Client: What is the target?

Consultant: It is SUKH-1, an SMI1/KNR4 family protein from Actinomycetes, or possibly one domain of it. The site is mostly loops, with some helix and strand residues, and mixes hydrophobic patches with acidic side chains.

Client: The target sequence is: MLTDDWLVEWATLLDGATARALRDVVSTYPFEAGEHRIGPATPTADLDGLPPWLPPDLVALHRAVGPVSLPDIGNGWFLHPAADVHTEPDRIADPFEAAVVVFGGDGGGDLYALTLDDGRVLRLADASYLGGVYEGPGIQVVADDLRDFLERLLRAVEAFGDRGRIVGL

My starting binder, a 118-residue nanobody, is: QVQLQESGGGLVQAGGSLRLSCAASGYPLKYFVVGWYRQAPGKEREFVAAINRGGKTKYADSVKGRFTISRDNAKNTVYLQMNSLKPEDTAVYYCAALQFGPAENNYWGQGTQVTVSS

The predicted pose of the binder on its target:
């Protein structure tokens, strides 16, 4: 179970790592930076509207941190706002069966989802989606739980800022 | 990490067309801004065209309206369609996989020669 204190500290560390990653833009980069945001935390009124089946740790993330948008760091990293949550869970059909909630994505179009039964994090890489069902051979487990995923995300942002390293999740 | 190989260069008469390809291996190109740059003998490398991850494009004024950059992420490839070629387009063309930040975030191909005869 994620605590608000841990999440606030994680967001603070992420914000610092983001600022460091953005310092050293070479003049030959052809586009301007996008807007990089962490938060704000989701208002209580909007949290009350979330589906009751939503994993508690994802509710805690929305309550303590809110959305994250880091379009120019590494692969591009996004944690979606609470308003994007579907009223019913999505499903994985292949390569395995699971009920899931999508909570984030990357700059290449891959999505990240939590399994509702055991809280693992899946990467939905190049997955097809029809009628609430994801499938495809690129769907894989990438983290043991949301905390593990957030720690991996922080390390990826830090690695990019330190040496320009491309680190996948 | 990512390795880039340009192809499609050659000799063409003024007014002609060529299509350059930049094929990537080792990492998905969908995560990069991809640019085309060119260098003529005795000149500095110059920007030609770029495409971001969302498909937004940018062109140097000298090629605008004649060149079109596109990406096919399923084939891990970016293209530069060059129409209405002029002798001043003669150069080695390089593709680059770019990410925000310092120069070590950039990966370059070895280049392909384009020669436009009058």
């Amino acid at each position: 179970m994620l605590t608000d204190d841990w999440l606030v500290e994680w967001a603070t560390l992420l914000d610092g790592a983001t600022a460091r990653a953005l310092r050293d833009v070479v003049s030959t980069y052809p586009f301007e930076a996008g807007e990089h945001r962490i938060g704000p935390a989701t208002p209580t009124a909007d949290l009350d509207g979330l589906p009751p089946w939503l994993p508690p740790d994802l509710v805690a993330l929305h309550r303590a941190v809110g959305p994250v948008s880091l379009p120019d760091i590494g692969n591009g990293w996004f944690l979606h706002p609470a308003a994007d949550v579907h009223t019913e869970p999505d499903r994985i059909a292949d390569p395995f069966e699971a009920a899931v909630v999508v909570f984030g994505g990357d700059g290449g179009g891959d999505l990240y989802a939590l399994t509702l039964d055991d809280g693992r994090v899946l990467r939905l890489a190049d997955a097809s989606y029809l009628g609430g069902v994801y499938e495809g051979p690129g769907i894989q487990v990438v983290a043991d739980d949301l905390r593990d995923f957030l720690e991996r995300l922080l390390r990826a942002v830090e690695a990019f800022g330190d040496r320009g390293r491309i680190v996948g999740l | 990490q990512v390795q880039l190989q340009e192809s499609g260069g050659g000799l063409v008469q003024a007014g002609g067309s060529l299509r350059l390809s930049c094929a990537a291996s080792g990492y998905p190109l969908k995560y990069f801004v991809v640019g085309w740059y060119r260098q003529a003998p005795g000149k500095e490398r110059e920007f030609v065209a770029a495409i971001n991850r969302g498909g937004k494009t940018k062109y140097a004024d000298s090629v605008k309206g004649r060149f079109t950059i596109s990406r096919d992420n399923a084939k891990n490839t970016v293209y530069l369609q060059m129409n209405s070629l002029k002798p001043e387009d003669t150069a080695v063309y390089y593709c680059a996989a770019l990410q925000f930040g310092p120069a070590e975030n950039n990966y370059w191909g070895q280049g392909t020669q384009v020669t436009v005869s009058s």

Consultant: All structures and outcomes here are computed, not measured. Numbering runs sequentially along each chain, without an antibody scheme. Substitutions are always in the binder, and each candidate is compared with the baseline, the best design so far.

Client: What does Arg53Lys do in CDR2?

Consultant: It gives a predicted gain and becomes the baseline. Arginine hydrogen-bonds to the backbone of target Pro71, Gly74 and Asn75 and rests against Gly107. Lysine keeps the bonds to Pro71 and Gly74. Its smaller charged tip may suit this loop, though the contacts alone don't explain the gain.

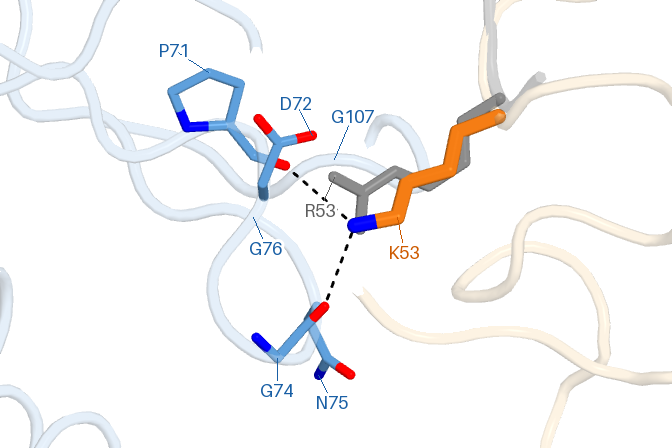
Arg53Lys by target Pro71, Gly74 and Asn75, with the old side chain gray, the new one orange and target residues blue. These views use one predicted model apiece and draw its polar contacts as dashes; the text goes by what most predictions agree on, which may be fewer bonds.

Client: And Asn105Tyr in CDR3?

Consultant: It is about level by the score, so the baseline stays. Asparagine only grazes target Phe160, Arg163 and Gly164. Tyrosine lies against them and bonds to the Gly164 backbone, yet the added contact brings no evident benefit.

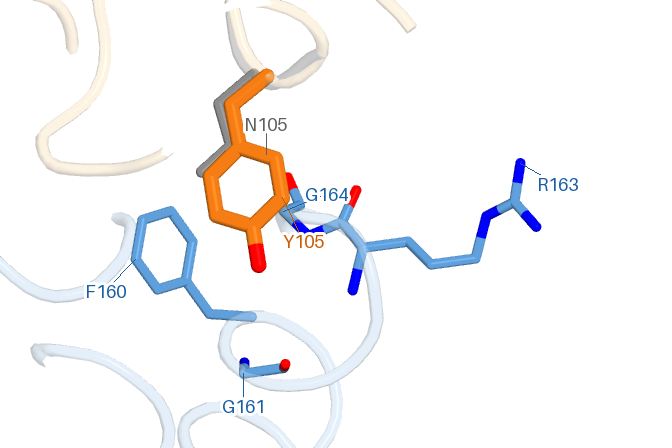
Asn105Tyr near target Phe160, Arg163 and Gly164.

Client: What about Leu98Arg, also in CDR3?

Consultant: That is a large predicted loss. Leucine sits against target Tyr29 and Pro30, whereas the arginine variant cannot be placed reliably. A long, charged side chain probably suits this hydrophobic patch poorly.

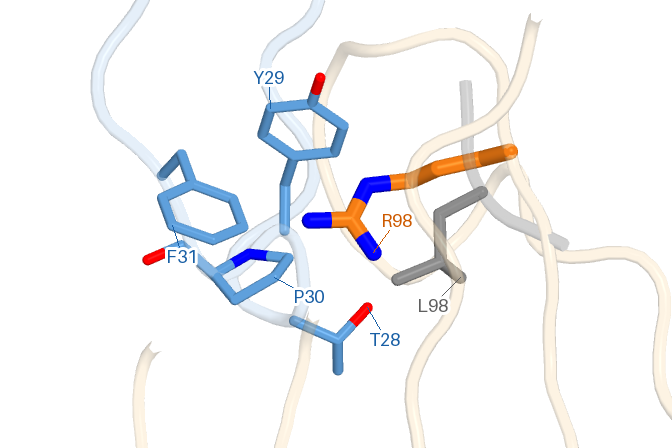
Leu98Arg, overlaid on the earlier design's pose, by target Tyr29 and Pro30.

Client: How does Phe32Ser+Pro102Ser fare?

Consultant: It is inferior by the score. In CDR1, serine gives up the ring's contact with target Ile166. In CDR3, Ser102 loses proline's contact with target Asp24 and only brushes Val26 and Gly164. Binder Asn105 gains a bond to the Gly164 backbone, but either substitution could outweigh that.

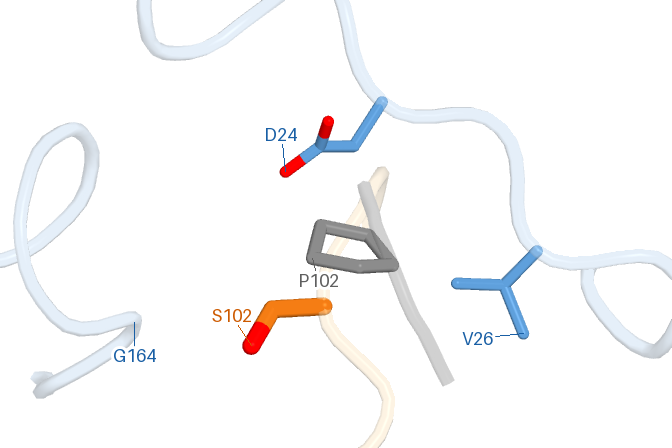
Pro102Ser near target Asp24, Val26 and Gly164.

Client: What happens with Lys53Asp?

Consultant: A large predicted loss follows, with no dependable pose. Lysine donates hydrogen bonds to the backbone of target Pro71 and Gly74. Aspartate cannot, and its negative charge is likely unwelcome near carbonyl oxygens and target Asp72.

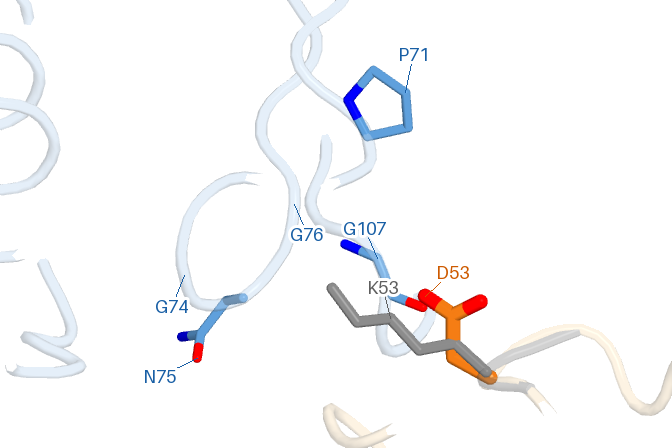
Lys53Asp, overlaid on the earlier design's pose, by target Pro71 and Gly74.

Client: And Phe100Leu in CDR3?

Consultant: The score is essentially unchanged, and the baseline keeps phenylalanine. The ring nestles among target Leu22, Val25, Tyr29, Ala33 and Asp72, and leucine reaches all but Val25. Hydrophobic bulk seems to matter more than aromaticity.

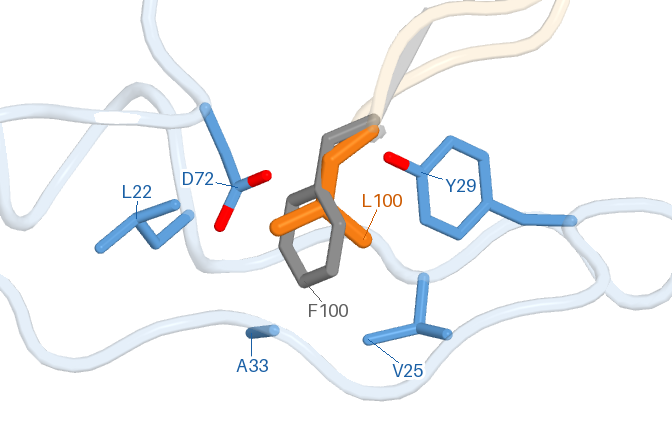
Phe100Leu among target Leu22, Val25, Tyr29, Ala33 and Asp72.

Client: What of Val33Tyr+Phe100His?

Consultant: This candidate is far inferior by the score. In CDR1, Tyr33 keeps target Tyr29 and Phe31 and bonds to Asp72, but loses Pro30. His100 gains a backbone hydrogen bond to target Tyr29 but loses Leu22. Binder Leu98 and Pro102 also leave target Pro30 and Asp24, respectively. The new bonds apparently cannot replace snug packing, though neither substitution is isolated.

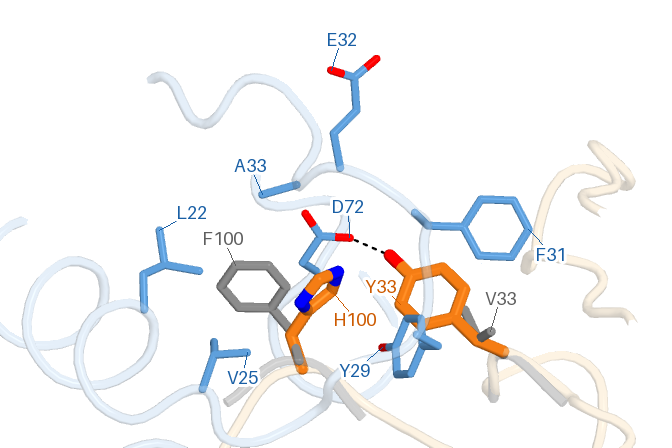
Val33Tyr+Phe100His by target Leu22, Tyr29, Phe31 and Asp72.

Client: How about Leu98Asp?

Consultant: The predicted loss is large, and the binder's placement becomes uncertain. Since both charges do badly here, the likely cost is trading leucine's nonpolar contact with target Tyr29 and Pro30 for a group that prefers water.

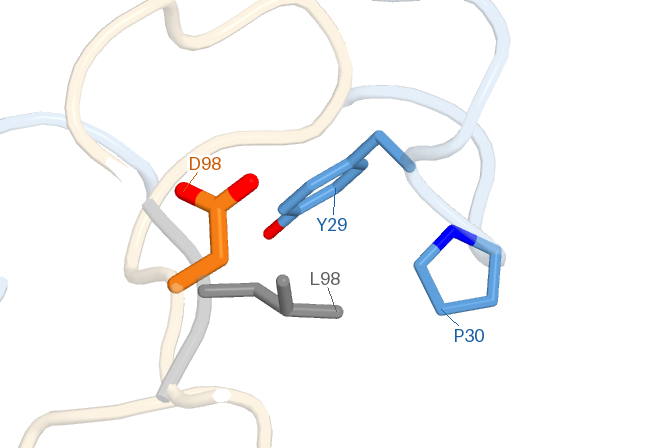
Leu98Asp, overlaid on the earlier design's pose, by target Tyr29 and Pro30.

Client: What does Gly101Asn+Asn105Asp do in CDR3?

Consultant: It brings a predicted loss. Glycine's backbone hydrogen-bonds with that of target Val26. Asn101 loses this pairing, instead bonding to the target's Phe160 backbone and touching Gly164, while Asp105 has no consistent contact. I suspect the lost pairing, but both changed together.

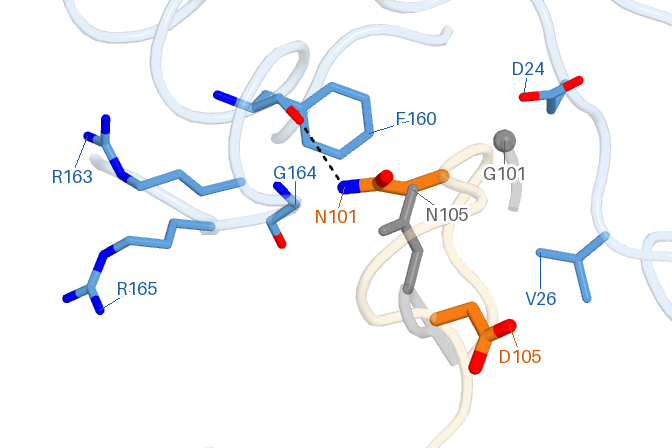
Gly101Asn+Asn105Asp near target Val26, Phe160 and Gly164.

Client: And Lys53Arg+Pro102Asn?

Consultant: The pair is inferior by the score. Arginine regains its bond to the target's Asn75 backbone, Asn102 trades target Asp24 for Gly164, and binder Tyr31 slips off target Gly107. Arginine already trails lysine on its own, so Asn102 need not be the cause.

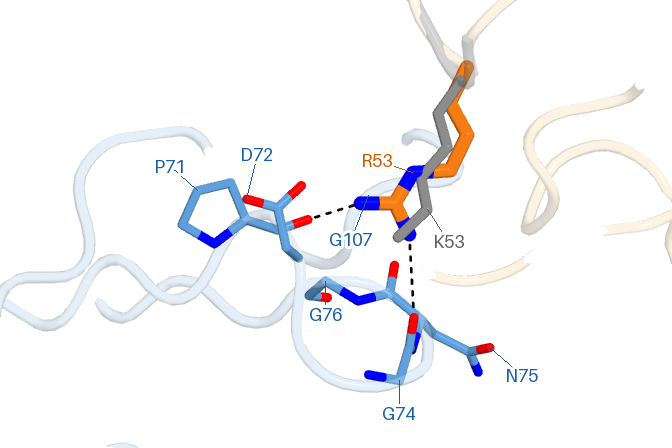
Lys53Arg by target Pro71, Gly74 and Asn75.

Client: Does Lys56Leu+Ala103Pro change anything?

Consultant: There is no clear predicted gain or loss, so neither is kept. In CDR2, leucine leans on target Phe31 as lysine does, suggesting that the contact needs only hydrocarbon. In CDR3, proline, like alanine, hardly reaches target Val26. Binder Gln99 adds a bond to the target's Gly164 backbone without evident benefit.

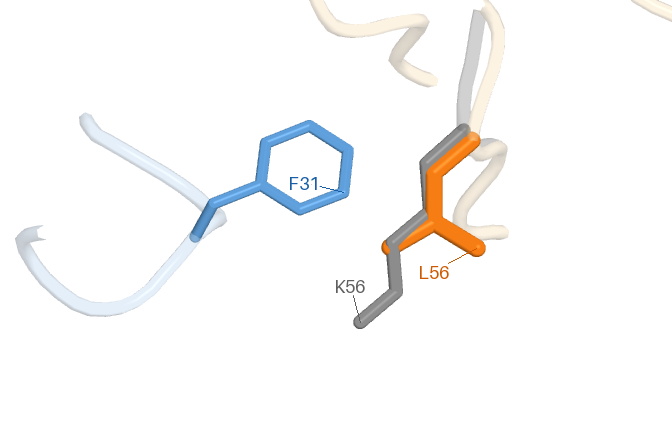
Lys56Leu beside target Phe31.

Client: What about Tyr31Asn in CDR1?

Consultant: That is a predicted loss. Tyrosine lies along target Asn75, Asp106, Gly107 and Gly108 and hydrogen-bonds to Asp106, Asp110 and Arg123. Asparagine retains only Asn75, presumably being too short to reach the charged cluster. Elsewhere, binder Gln99 gains a bond to target Gly164, and binder Pro102 leaves target Asp24.

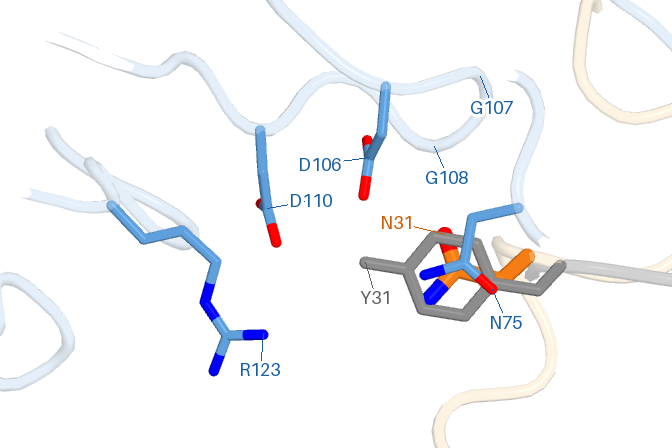
Tyr31Asn by target Asn75, Asp106, Asp110 and Arg123.

Client: How does Lys53Arg+Gly101Tyr compare?

Consultant: By the score, it is far inferior. Arginine resumes its original contacts. Tyr101 meets target Ala21, Arg23 and Asp24 and bonds to Arg23, but the Val26 backbone pairing disappears, as does binder Pro102's contact. Bulk at 101 may displace the loop, adding to arginine's disadvantage.

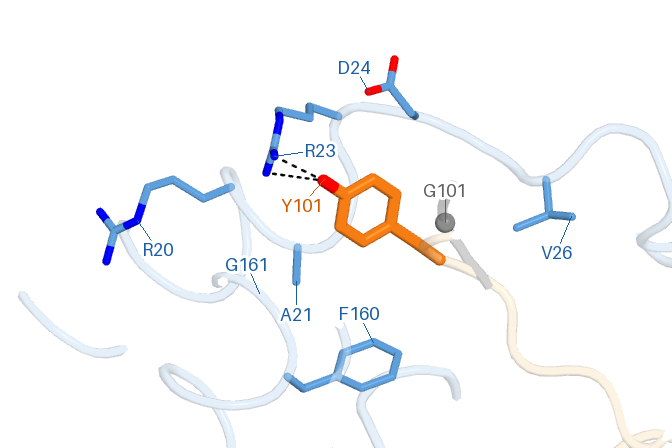
Gly101Tyr near target Ala21, Arg23, Asp24 and Val26.

Client: And Tyr31Thr+Phe32Tyr?

Consultant: Together they produce a large predicted loss. Threonine touches and bonds to target Asn75 but misses the charged cluster, while Tyr32 keeps phenylalanine's contact with target Ile166. Binder Tyr27 loses Ile166, and binder Pro102 loses target Asp24. Removing Tyr31 plausibly contributes, but Tyr32 may too.

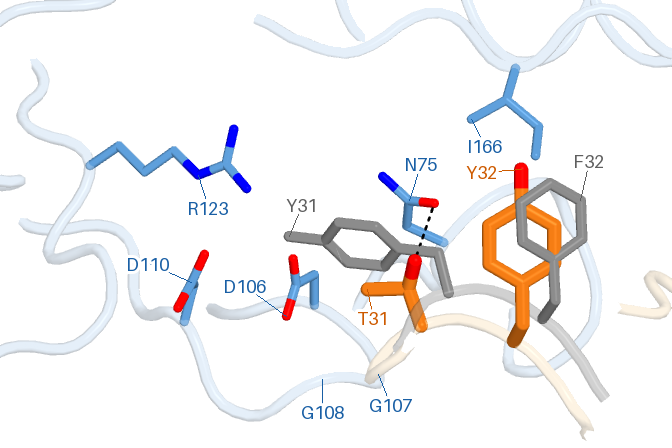
Tyr31Thr+Phe32Tyr by target Asn75, Asp106, Asp110, Arg123 and Ile166.

Client: What happens with Tyr31Leu+Gly101Lys?

Consultant: It is far inferior by the score. Leucine keeps only target Asn75 and has no hydroxyl for the cluster. Lys101 exchanges the Val26 pairing for backbone bonds to target Arg23 and Gly161 and contact with Ala21, Phe160 and Gly164. Binder Asn105 gains contacts while binder Tyr27 and Pro102 lose some. Both substitutions remove hydrogen bonds, so either could be responsible.

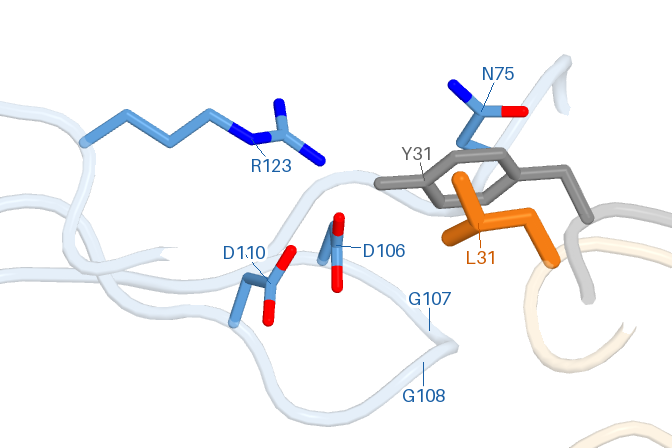
Tyr31Leu by target Asn75, Asp106, Asp110 and Arg123.

Client: What of Ile51Gln+Ala103Gly?

Consultant: It is superior by the score, and both substitutions join Lys53 in the baseline. Before and after, position 51 in CDR2 only skims target Phe31, and 103 only skims Val26. Binder Asn105 now bonds to the target's Gly164 backbone and rests on Ile166, while binder Pro102 leaves target Asp24. The loops may settle differently, but neither substitution can take sole credit.

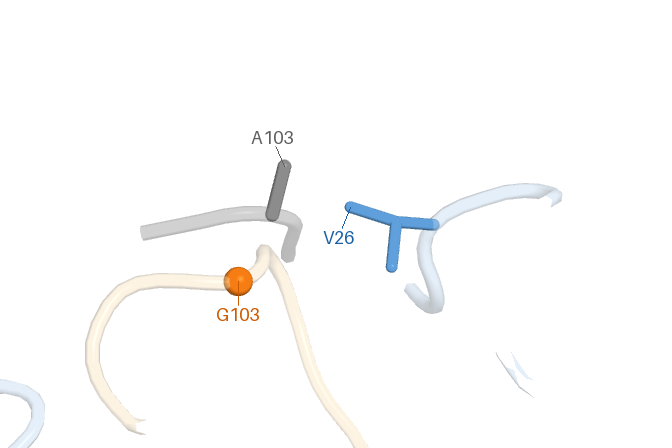
Ala103Gly near target Val26.

Client: How about Phe100Asn+Asn105His?

Consultant: The result is a large predicted loss. Asn100 keeps target Tyr29 and Asp72 but loses Leu22, Val25 and Ala33. His105 gives up the Gly164 bond and Ile166. Binder Pro102 gains target Phe160, while binder Tyr31 loses target Gly107. An underfilled hydrophobic pocket is a plausible cause, though His105 may share the blame.

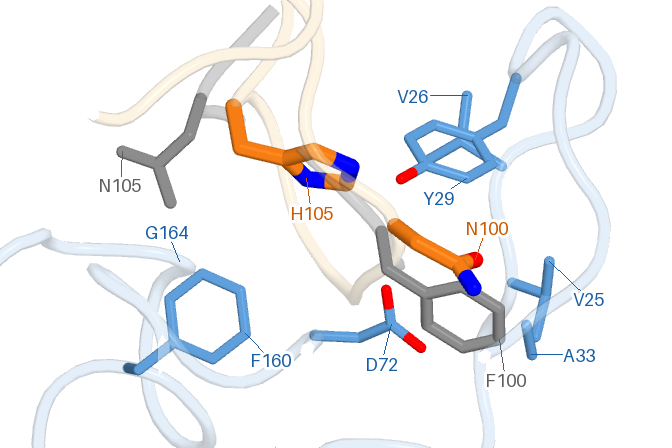
Phe100Asn+Asn105His by target Val25, Tyr29, Ala33, Asp72 and Gly164.

Client: And Tyr27Trp+Ala50Ser?

Consultant: That candidate is far inferior by the score and has no trustworthy pose. In the baseline, CDR1's Tyr27 bonds to target Asn75 and touches Ile166, while CDR2's Ala50 sits against target Pro30 and Phe31. Tryptophan may be too bulky or serine too polar; the pair cannot tell us which.

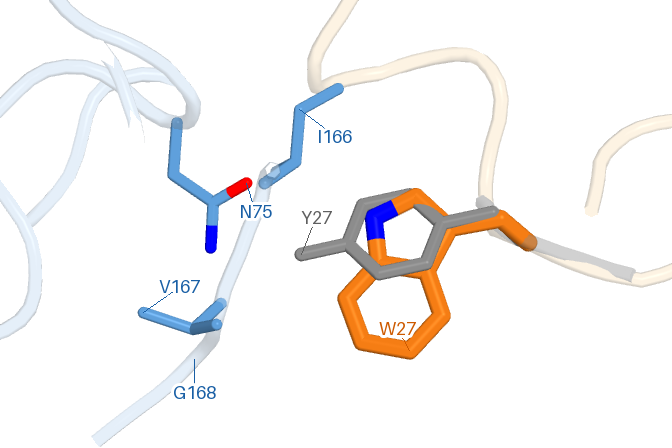
Tyr27Trp, overlaid on the earlier design's pose, by target Asn75 and Ile166.

Client: Which design is best overall?

Consultant: Arg53Lys+Ile51Gln+Ala103Gly is far superior to the start by the score, with a confidently predicted interface. Its sequence is: QVQLQESGGGLVQAGGSLRLSCAASGYPLKYFVVGWYRQAPGKEREFVAAQNKGGKTKYADSVKGRFTISRDNAKNTVYLQMNSLKPEDTAVYYCAALQFGPGENNYWGQGTQVTVSS

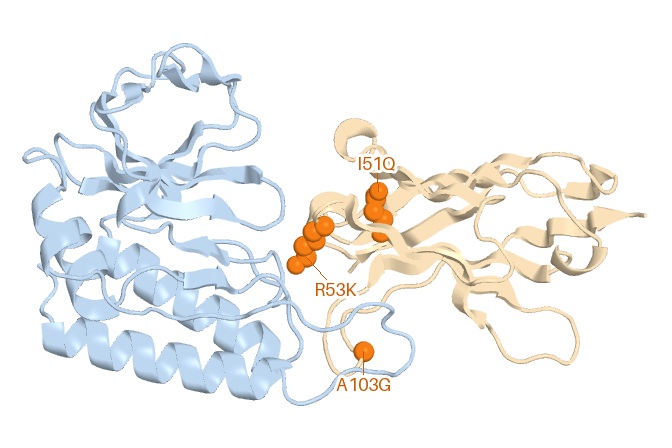
The whole final complex, target pale blue and binder pale orange, with side chains that differ from the start as orange spheres.

Client: So what does this target want from a binder?

Consultant: The predictions favor hydrophobic cover for the target's stretch from Leu22 to Ala33: leucine at binder position 98, phenylalanine or leucine at 100 and, less certainly, the small Val33 and Ala50. They favor tyrosine at 31 to reach target Asp106, Asp110 and Arg123, and lysine at 53 for the backbone of target Pro71 and Gly74. Glycine at 101 appears to preserve the pairing with target Val26, and Gln51 with Gly103 is favored as a pair.

Binder Tyr27 and Phe32 cover target Ile166, and binder Lys30 forms salt bridges with target Asp110 and Asp126, though none is varied alone. Positions 56 and 105 look more tolerant. The predictions argue against charge at 98, aspartate at 53 and shorter side chains at 31, and, from paired substitutions, against polar residues at 100 or side chains at 101.